# Nanobody mutations at the surface of a MerR family regulator

A glutamate on one of the target's helices lay at the center of the binding site, offering its carboxylate to a cluster of small polar nanobody side chains. The target was a MerR family transcriptional regulator from Bacillaceae, or possibly a single domain of it. All structures and binding effects here came from model predictions, and experiments might show otherwise.

Target sequence: MHYYTKSQLAKKCNMPESTLHNRLDDFSEYFSPIEVNNQLYYKERDTYKLRVIQGMRTTKPAHSTSEIRKVLKEINKDFKKLDELEQFLNKIK

Starting nanobody (VHH): QVQLQESGGGLVQPGGSLRLSCAASGTSLLTGSNGWYRQAPGKERELVASIDRYGSLNYAESVEGRFTISRDNVKNTLYLQMNSLKPEDTAMYYCRDGRTFSWGQGTQVTVSS

The predicted pose of the binder on its target:
């Protein structure tokens, strides 16, 4: 699994670092970065969640926090299902 | 360094109440989306409740209407009031700082007759 700093994630999302910080801060319950040497690292798949947040916040009218939470919860459920499928495939190799 | 200290867990009968506390140092609970998570044996850790910097609350469906998250900005402490407890609420309860993603040690809640 490939991991990225907050700065690298901002570049991948075409998002100012300050905006990315606020999105992570506001929706932190849907992210699980790892800490190495006092630095947080995020997964590549976290870019999908950040792009969804940004997209939903920039519609007119903007989507509510509650609507965004529902979508993020479903995205994490889908990622969990993919992880379970991957684990199963590794077992039958 | 960020430290989170949970307390208030214990053994309680169904229908009972508990109040969990999370005292924070090295970070502020005024910022970030901070919350309570729980992990039952054999299950993944799941969100129970969170509160963001604007005061917006987020509850798991299974605890909605029974649990109340709050924070005391002066004491830098996060609370979880748990009412109408059910055996399904049995788990290790963890506090998480949403800014640093730091975890506390956990406090056990056991609901059993």
């Amino acid at each position: 699994m490939h991991y990225y700093t907050k700065s690298q994630l901002a570049k991948k999302c075409n998002m100012p670092e300050s905006t990315l910080h606020n999105r992570l801060d506001d929706f932190s319950e849907y992210f699980s970065p790892i800490e190495v040497n006092n630095q947080l690292y995020y997964k590549e798949r976290d870019t999908y969640k950040l792009r969804v947040i940004q997209g939903m916040r920039t519609t007119k009218p903007a989507h509510s926090t509650s609507e965004i939470r529902k979508v993020l919860k479903e995205i994490n459920k889908d990622f969990k299902k993919l992880d379970e499928l991957e684990q199963f495939l590794n077992k039958i190799k | 360094q960020v430290q989170l200290q949970e307390s208030g867990g214990g053994l309680v009968q169904p229908g009972g109440s508990l109040r969990l506390s999370c005292a924070a140092s090295g970070t502020s609970l005024l910022t970030g989306s901070n919350g309570w998570y729980r992990q039952a044996p054999g299950k993944e850790r799941e969100l129970v409740a969170s509160i963001d910097r604007y005061g917006s609350l987020n509850y798991a469906e299974s605890v909605e209407g029974r649990f109340t998250i709050s924070r005391d900005n002066v004491k830098n402490t996060l609370y979880l009031q748990m009412n109408s407890l059910k055996p399904e609420d049995t788990a290790m309860y963890y506090c998480r700082d949403g800014r640093t993603f730091s975890w506390g040690q956990g406090t056990q809640v056991t609901v059993s007759s």

Residues were numbered sequentially along each chain, without an antibody numbering scheme. The central glutamate, target Glu29, hydrogen-bonded with binder Ser33, Ser50 and Asn58. Around it lay the target's acidic Asp25 and Asp26, its basic Arg69, and a largely nonpolar patch including Phe31, Pro33 and Leu40. Each round mutated the running best, initially the starting nanobody, and was compared with it.

## Round 1: Ser56Lys

Ser56Lys in CDR2 was predicted to weaken binding greatly. The serine had hydrogen-bonded to target Arg69, and the variant could not be placed reliably on the target. Lysine probably exchanged a small hydrogen-bond acceptor for a long cation that the arginine repelled.

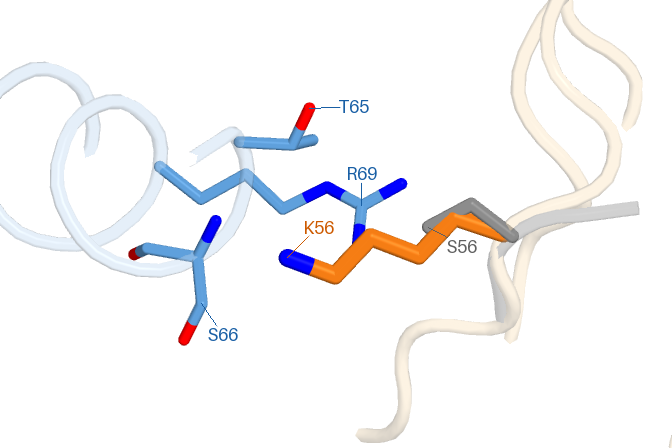
Ser56Lys laid onto the earlier pose near target Thr65, Ser66 and Arg69, with the old side chain gray, the new one orange and target residues blue. The close-ups each come from a single predicted structure, whose polar contacts are dashed; the discussion ignores those that don't recur across predictions.

## Round 2: Ser33Leu

Ser33Leu in CDR1 brought a large predicted loss, leaving the binding mode uncertain. The serine's backbone had bonded to target Asp25 and Ser28, and its hydroxyl to Glu29. Leucine has no hydroxyl, and its bulk may have kept the backbone from approaching the helix.

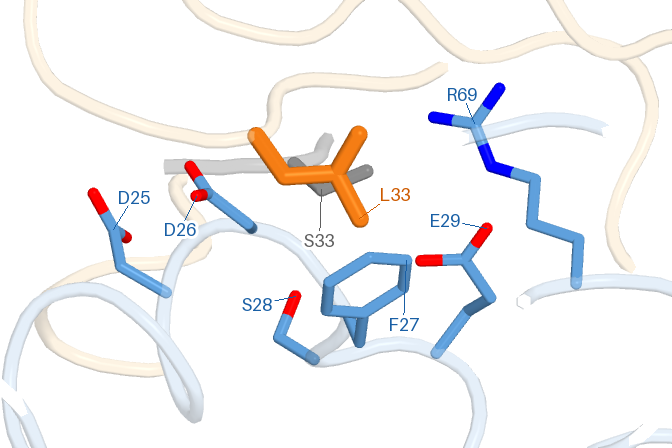
Ser33Leu near target Asp25, Ser28 and Glu29.

## Round 3: Phe101Gly

Phe101Gly in CDR3 was computed to be highly unfavorable. The ring had rested against target Ser28, Phe31, Pro33 and Leu40, and no dependable complex emerged without it. Glycine presumably left this patch uncovered and made the loop more flexible.

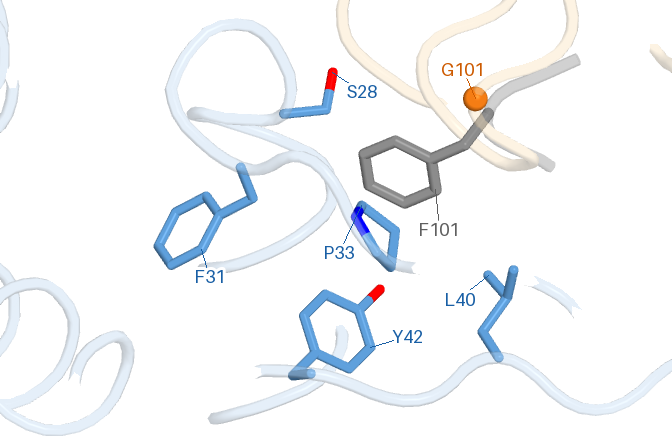
Phe101Gly near target Ser28, Phe31, Pro33, Leu40 and Tyr42.

## Round 4: Thr100Pro

A large predicted loss followed Thr100Pro in CDR3, and the nanobody's position became uncertain. The threonine had only grazed target Leu40, so its contacts explained little. Proline restricts the backbone and may have displaced the neighboring binder Phe101.

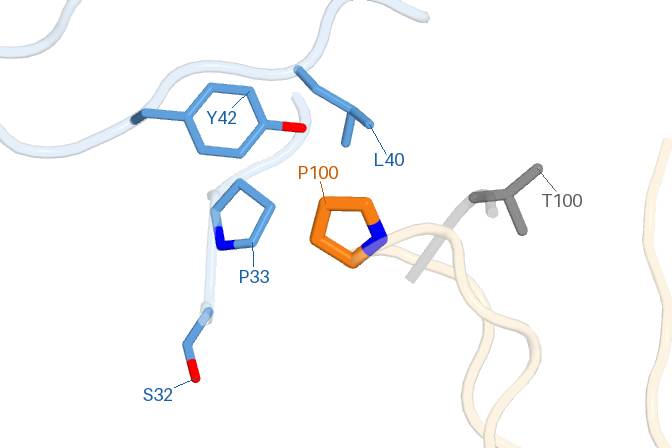
Thr100Pro laid onto the earlier pose near target Pro33, Leu40 and Tyr42.

## Round 5: Arg96His

Arg96His in CDR3 was predicted to weaken binding sharply. The arginine had hydrogen-bonded to the backbone of target Ser28 and Phe31, whereas the variant had no well-defined placement. Histidine, shorter and mostly neutral, probably could not reach those carbonyls.

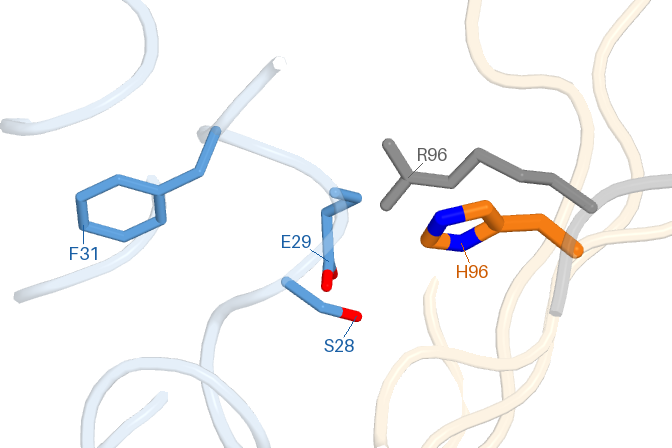
Arg96His near target Ser28, Glu29 and Phe31.

## Round 6: Arg53Ser

For Arg53Ser in CDR2, the computed effect was strongly unfavorable. The arginine had formed salt bridges with target Asp25 and Asp26. Serine offers neither the charge nor the reach, which may explain why no convincing complex was found.

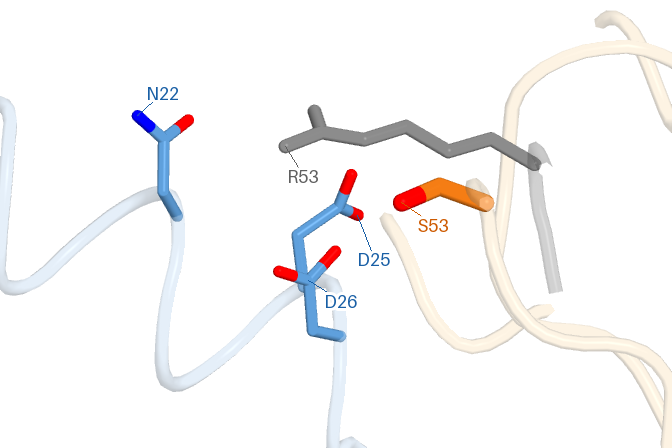
Arg53Ser laid onto the earlier pose near target Asn22, Asp25 and Asp26.

## Round 7: Ser56Asn/Asn58Tyr

The CDR2 pair Ser56Asn/Asn58Tyr produced a large predicted loss and an unresolved binding mode. Binder Ser56 had bonded to target Arg69, while Asn58 had lain against that arginine and bonded to target Glu29 and Tyr30. Larger side chains may have crowded this network, but the round could not separate their effects.

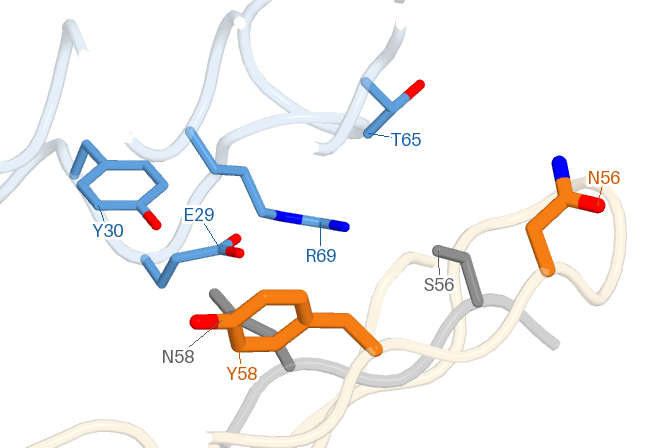
Ser56Asn/Asn58Tyr near target Glu29, Tyr30, Thr65 and Arg69.

## Round 8: Ser33Lys

Ser33Lys was computed to be very unfavorable, with no trustworthy placement to replace the serine's bonds to target Asp25, Ser28 and Glu29. A positive charge might seem suited to these acidic surroundings. Together with the leucine result, however, the outcome suggested that the position had room for only a small residue.

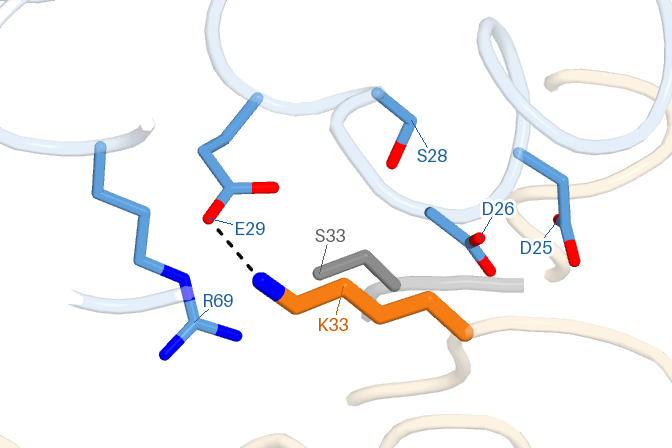
Ser33Lys near target Asp25, Asp26, Ser28 and Glu29.

## Round 9: Arg96Met

Arg96Met was predicted to weaken binding. Methionine merely brushed target Ser28 and lost the arginine's bonds to the Ser28 and Phe31 backbone. Elsewhere, binder Ser33 changed its backbone bonding to target Asp25 and lost bonds to Ser28 and Glu29, while binder Arg53 settled against target Asn22. Taken with the histidine variant, this suggested that position 96 needed both length and hydrogen-bond donors.

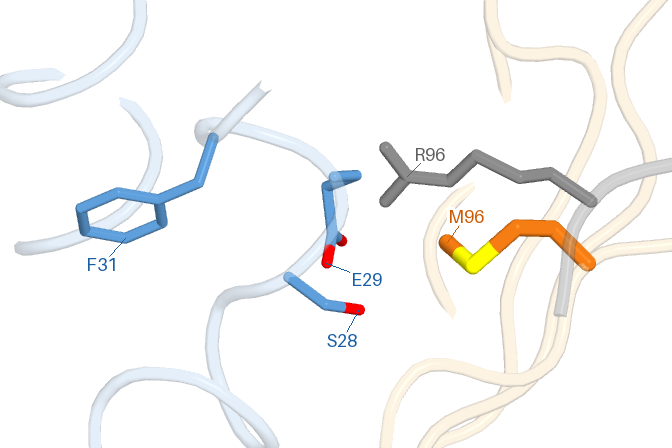
Arg96Met near target Ser28, Glu29 and Phe31.

## Round 10: Thr31Ser/Thr100Met

Thr31Ser/Thr100Met gave a large predicted loss, and the complex could not be modelled reliably. Binder Thr31 in CDR1 had made no lasting target contact, and Thr100 only a marginal one with target Leu40. The contacts did not account for the result, and neither mutation could be singled out.

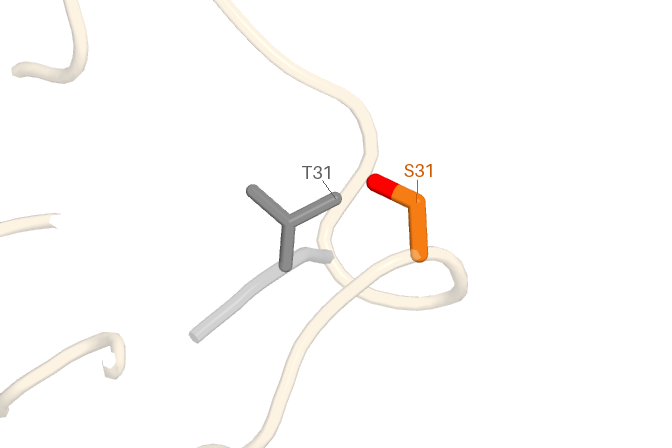
Thr31Ser, with no target residue close enough to be drawn.

## Round 11: Thr31Gln/Ser50Pro

With Thr31Gln/Ser50Pro, binding was predicted to weaken severely, and the nanobody's orientation was left in doubt. Binder Thr31 had no stable target partner, but Ser50 in CDR2 had bonded to target Glu29. Proline removes that hydroxyl and could distort the backbone, although the glutamine may also have contributed.

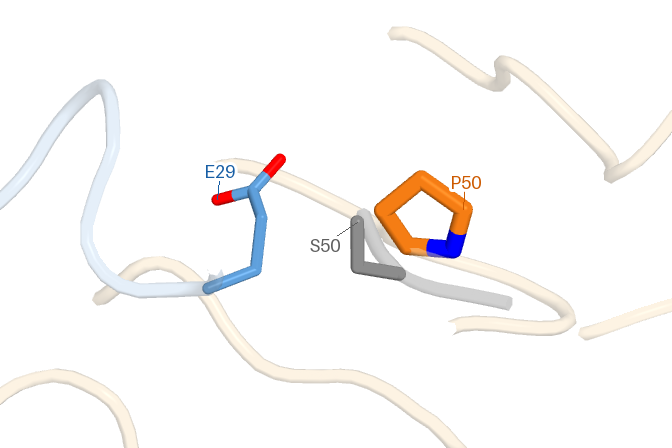
Ser50Pro near target Glu29.

## Round 12: Leu29Lys/Leu57Met

Leu29Lys/Leu57Met was predicted to strengthen binding, and the pair entered the running best. Binder position 29 in CDR1 made no persistent target contact as either residue, and Met57 in CDR2 kept the leucine's backbone bond to target Arg69. Binder Ser33 rearranged its bonds to target Asp25 and packed against it, giving up its bond to Glu29 and its backbone bond to Ser28. The benefit may therefore have been indirect, and could not be assigned to either mutation alone.

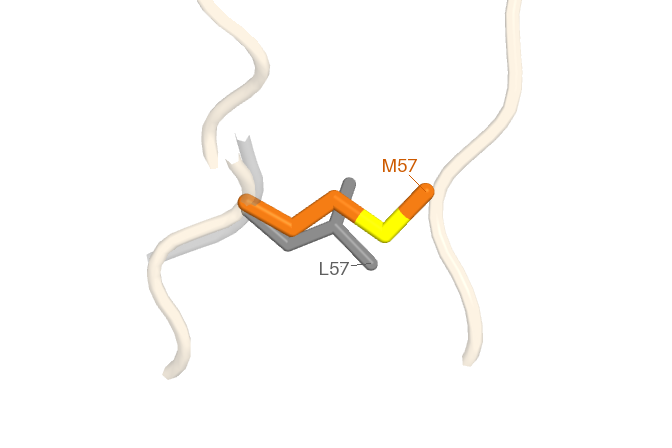
Leu57Met, with no target residue close enough to be drawn.

## Round 13: Tyr54Phe/Phe101Gly

Tyr54Phe/Phe101Gly was computed to be unfavorable against the new running best. Binder position 54 in CDR2 skimmed target Asp26 with or without its hydroxyl. Gly101 lost the ring's packing against target Ser28, Phe31, Pro33, Leu40 and Tyr42. Given round 3, the missing ring was the likelier cause, though Tyr54Phe was not tested alone.

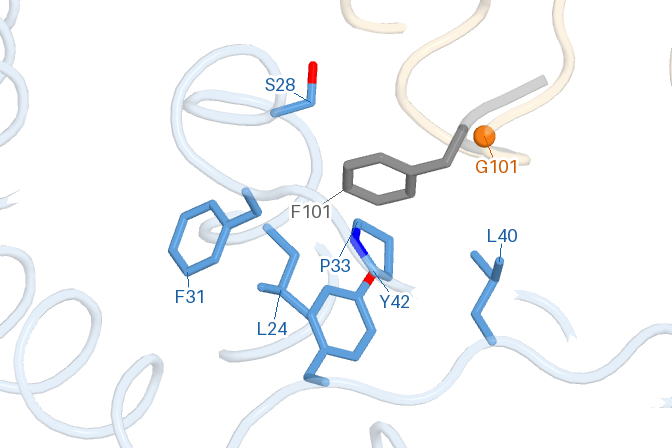
Phe101Gly near target Ser28, Phe31, Pro33, Leu40 and Tyr42.

## Round 14: Asn58Tyr

On its own, Asn58Tyr caused a large predicted loss. Tyrosine still lay against target Arg69 but lacked the amide's bonds to target Glu29 and Tyr30. Bonds from binder Ser33 to target Ser28, binder Ser50 to Glu29, and the binder Ser56 backbone to Arg69 also disappeared. The ring seemed to disrupt the surrounding polar network, and might have sufficed to explain round 7.

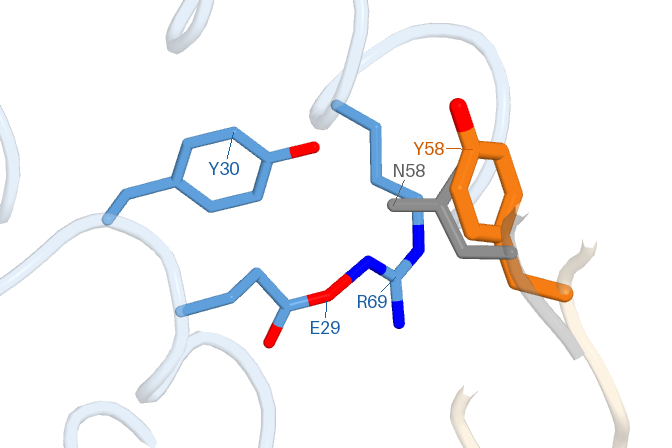
Asn58Tyr near target Glu29, Tyr30 and Arg69.

## Round 15: Asp52Asn

Asp52Asn in CDR2 yielded a predicted gain and was carried forward. In the running best, the aspartate had formed a salt bridge with target Arg69, whereas asparagine only lightly touched Arg69 and Asp26. Removing a negative charge near target Asp26 may have relieved enough repulsion to outweigh the lost bridge.

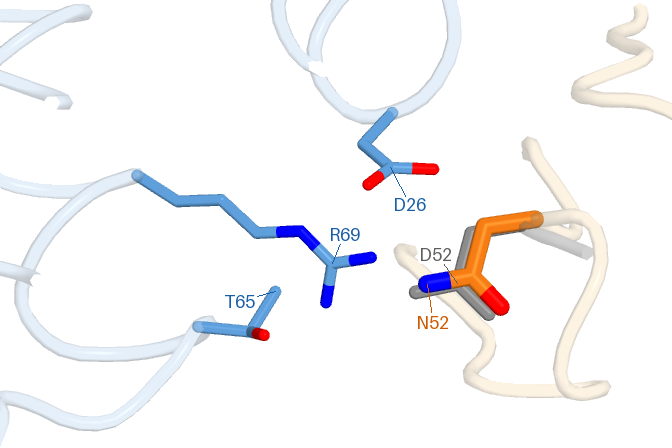
Asp52Asn near target Asp26, Thr65 and Arg69.

## Round 16: Asn34Gln

Asn34Gln in CDR1 was computed to be favorable and joined the running best. Neither amide held a sustained contact with the target, but the adjacent binder Ser33 gained a hydrogen bond to target Asp25. The longer side chain may have helped by adjusting the loop.

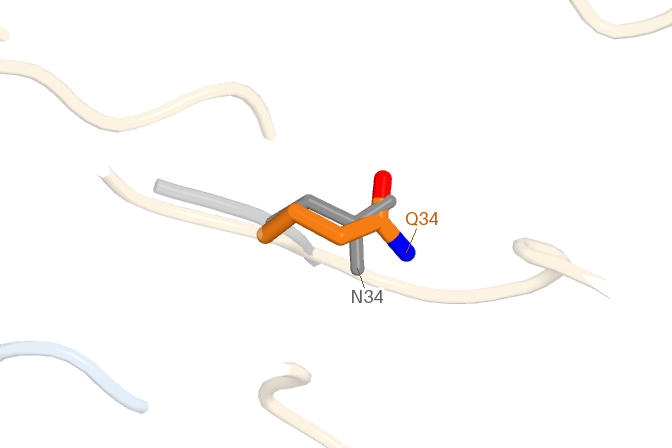
Asn34Gln, with no target residue close enough to be drawn.

## The best design

The best design carried Leu29Lys/Asn34Gln/Asp52Asn/Leu57Met. It was predicted to bind far more strongly than the starting nanobody, and its interface was modelled with confidence.

Final nanobody: QVQLQESGGGLVQPGGSLRLSCAASGTSKLTGSQGWYRQAPGKERELVASINRYGSMNYAESVEGRFTISRDNVKNTLYLQMNSLKPEDTAMYYCRDGRTFSWGQGTQVTVSS

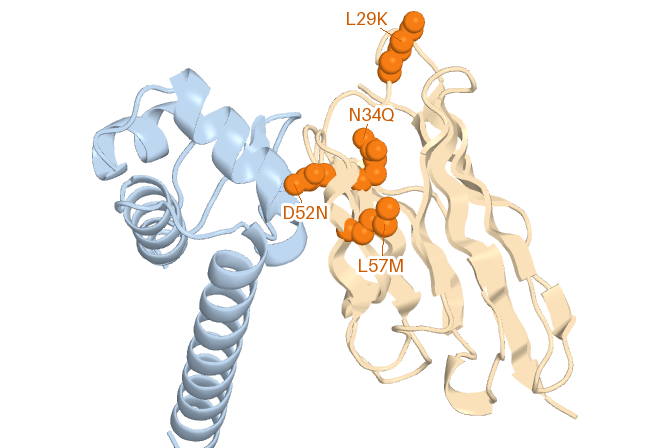
The whole final complex, with the target pale blue, the binder pale orange and side chains that differ from the start as orange spheres.

## What the predictions favored at this site

Along the target's acidic helix, the predictions favored compact hydrogen-bonding side chains: binder Ser33 against target Asp25 and Ser28, and binder Asn58 against target Glu29 and Tyr30. Binder Ser50 also bonded to Glu29, and Ser56 to target Arg69. Arginine suited binder position 53, which paired with target Asp26, and position 96, which reached the backbone of target Ser28 and Phe31. The aromatic ring of binder Phe101 covered the target patch around Phe31, Pro33, Leu40 and Tyr42.

Further final contacts went untested by mutation. Binder Arg99 and Glu44 formed salt bridges with target Asp25 and Lys80, respectively, and binder Leu47 rested against target Glu29.

The predictions disfavored bulk at binder positions 33 and 58, lysine at 56, proline at 100, and removal of the Phe101 ring or either tested arginine. They preferred a neutral amide to a carboxylate at 52, even at the cost of a salt bridge. The predicted gains all came from side chains at the margin of the interface or outside it, with the central residues retained.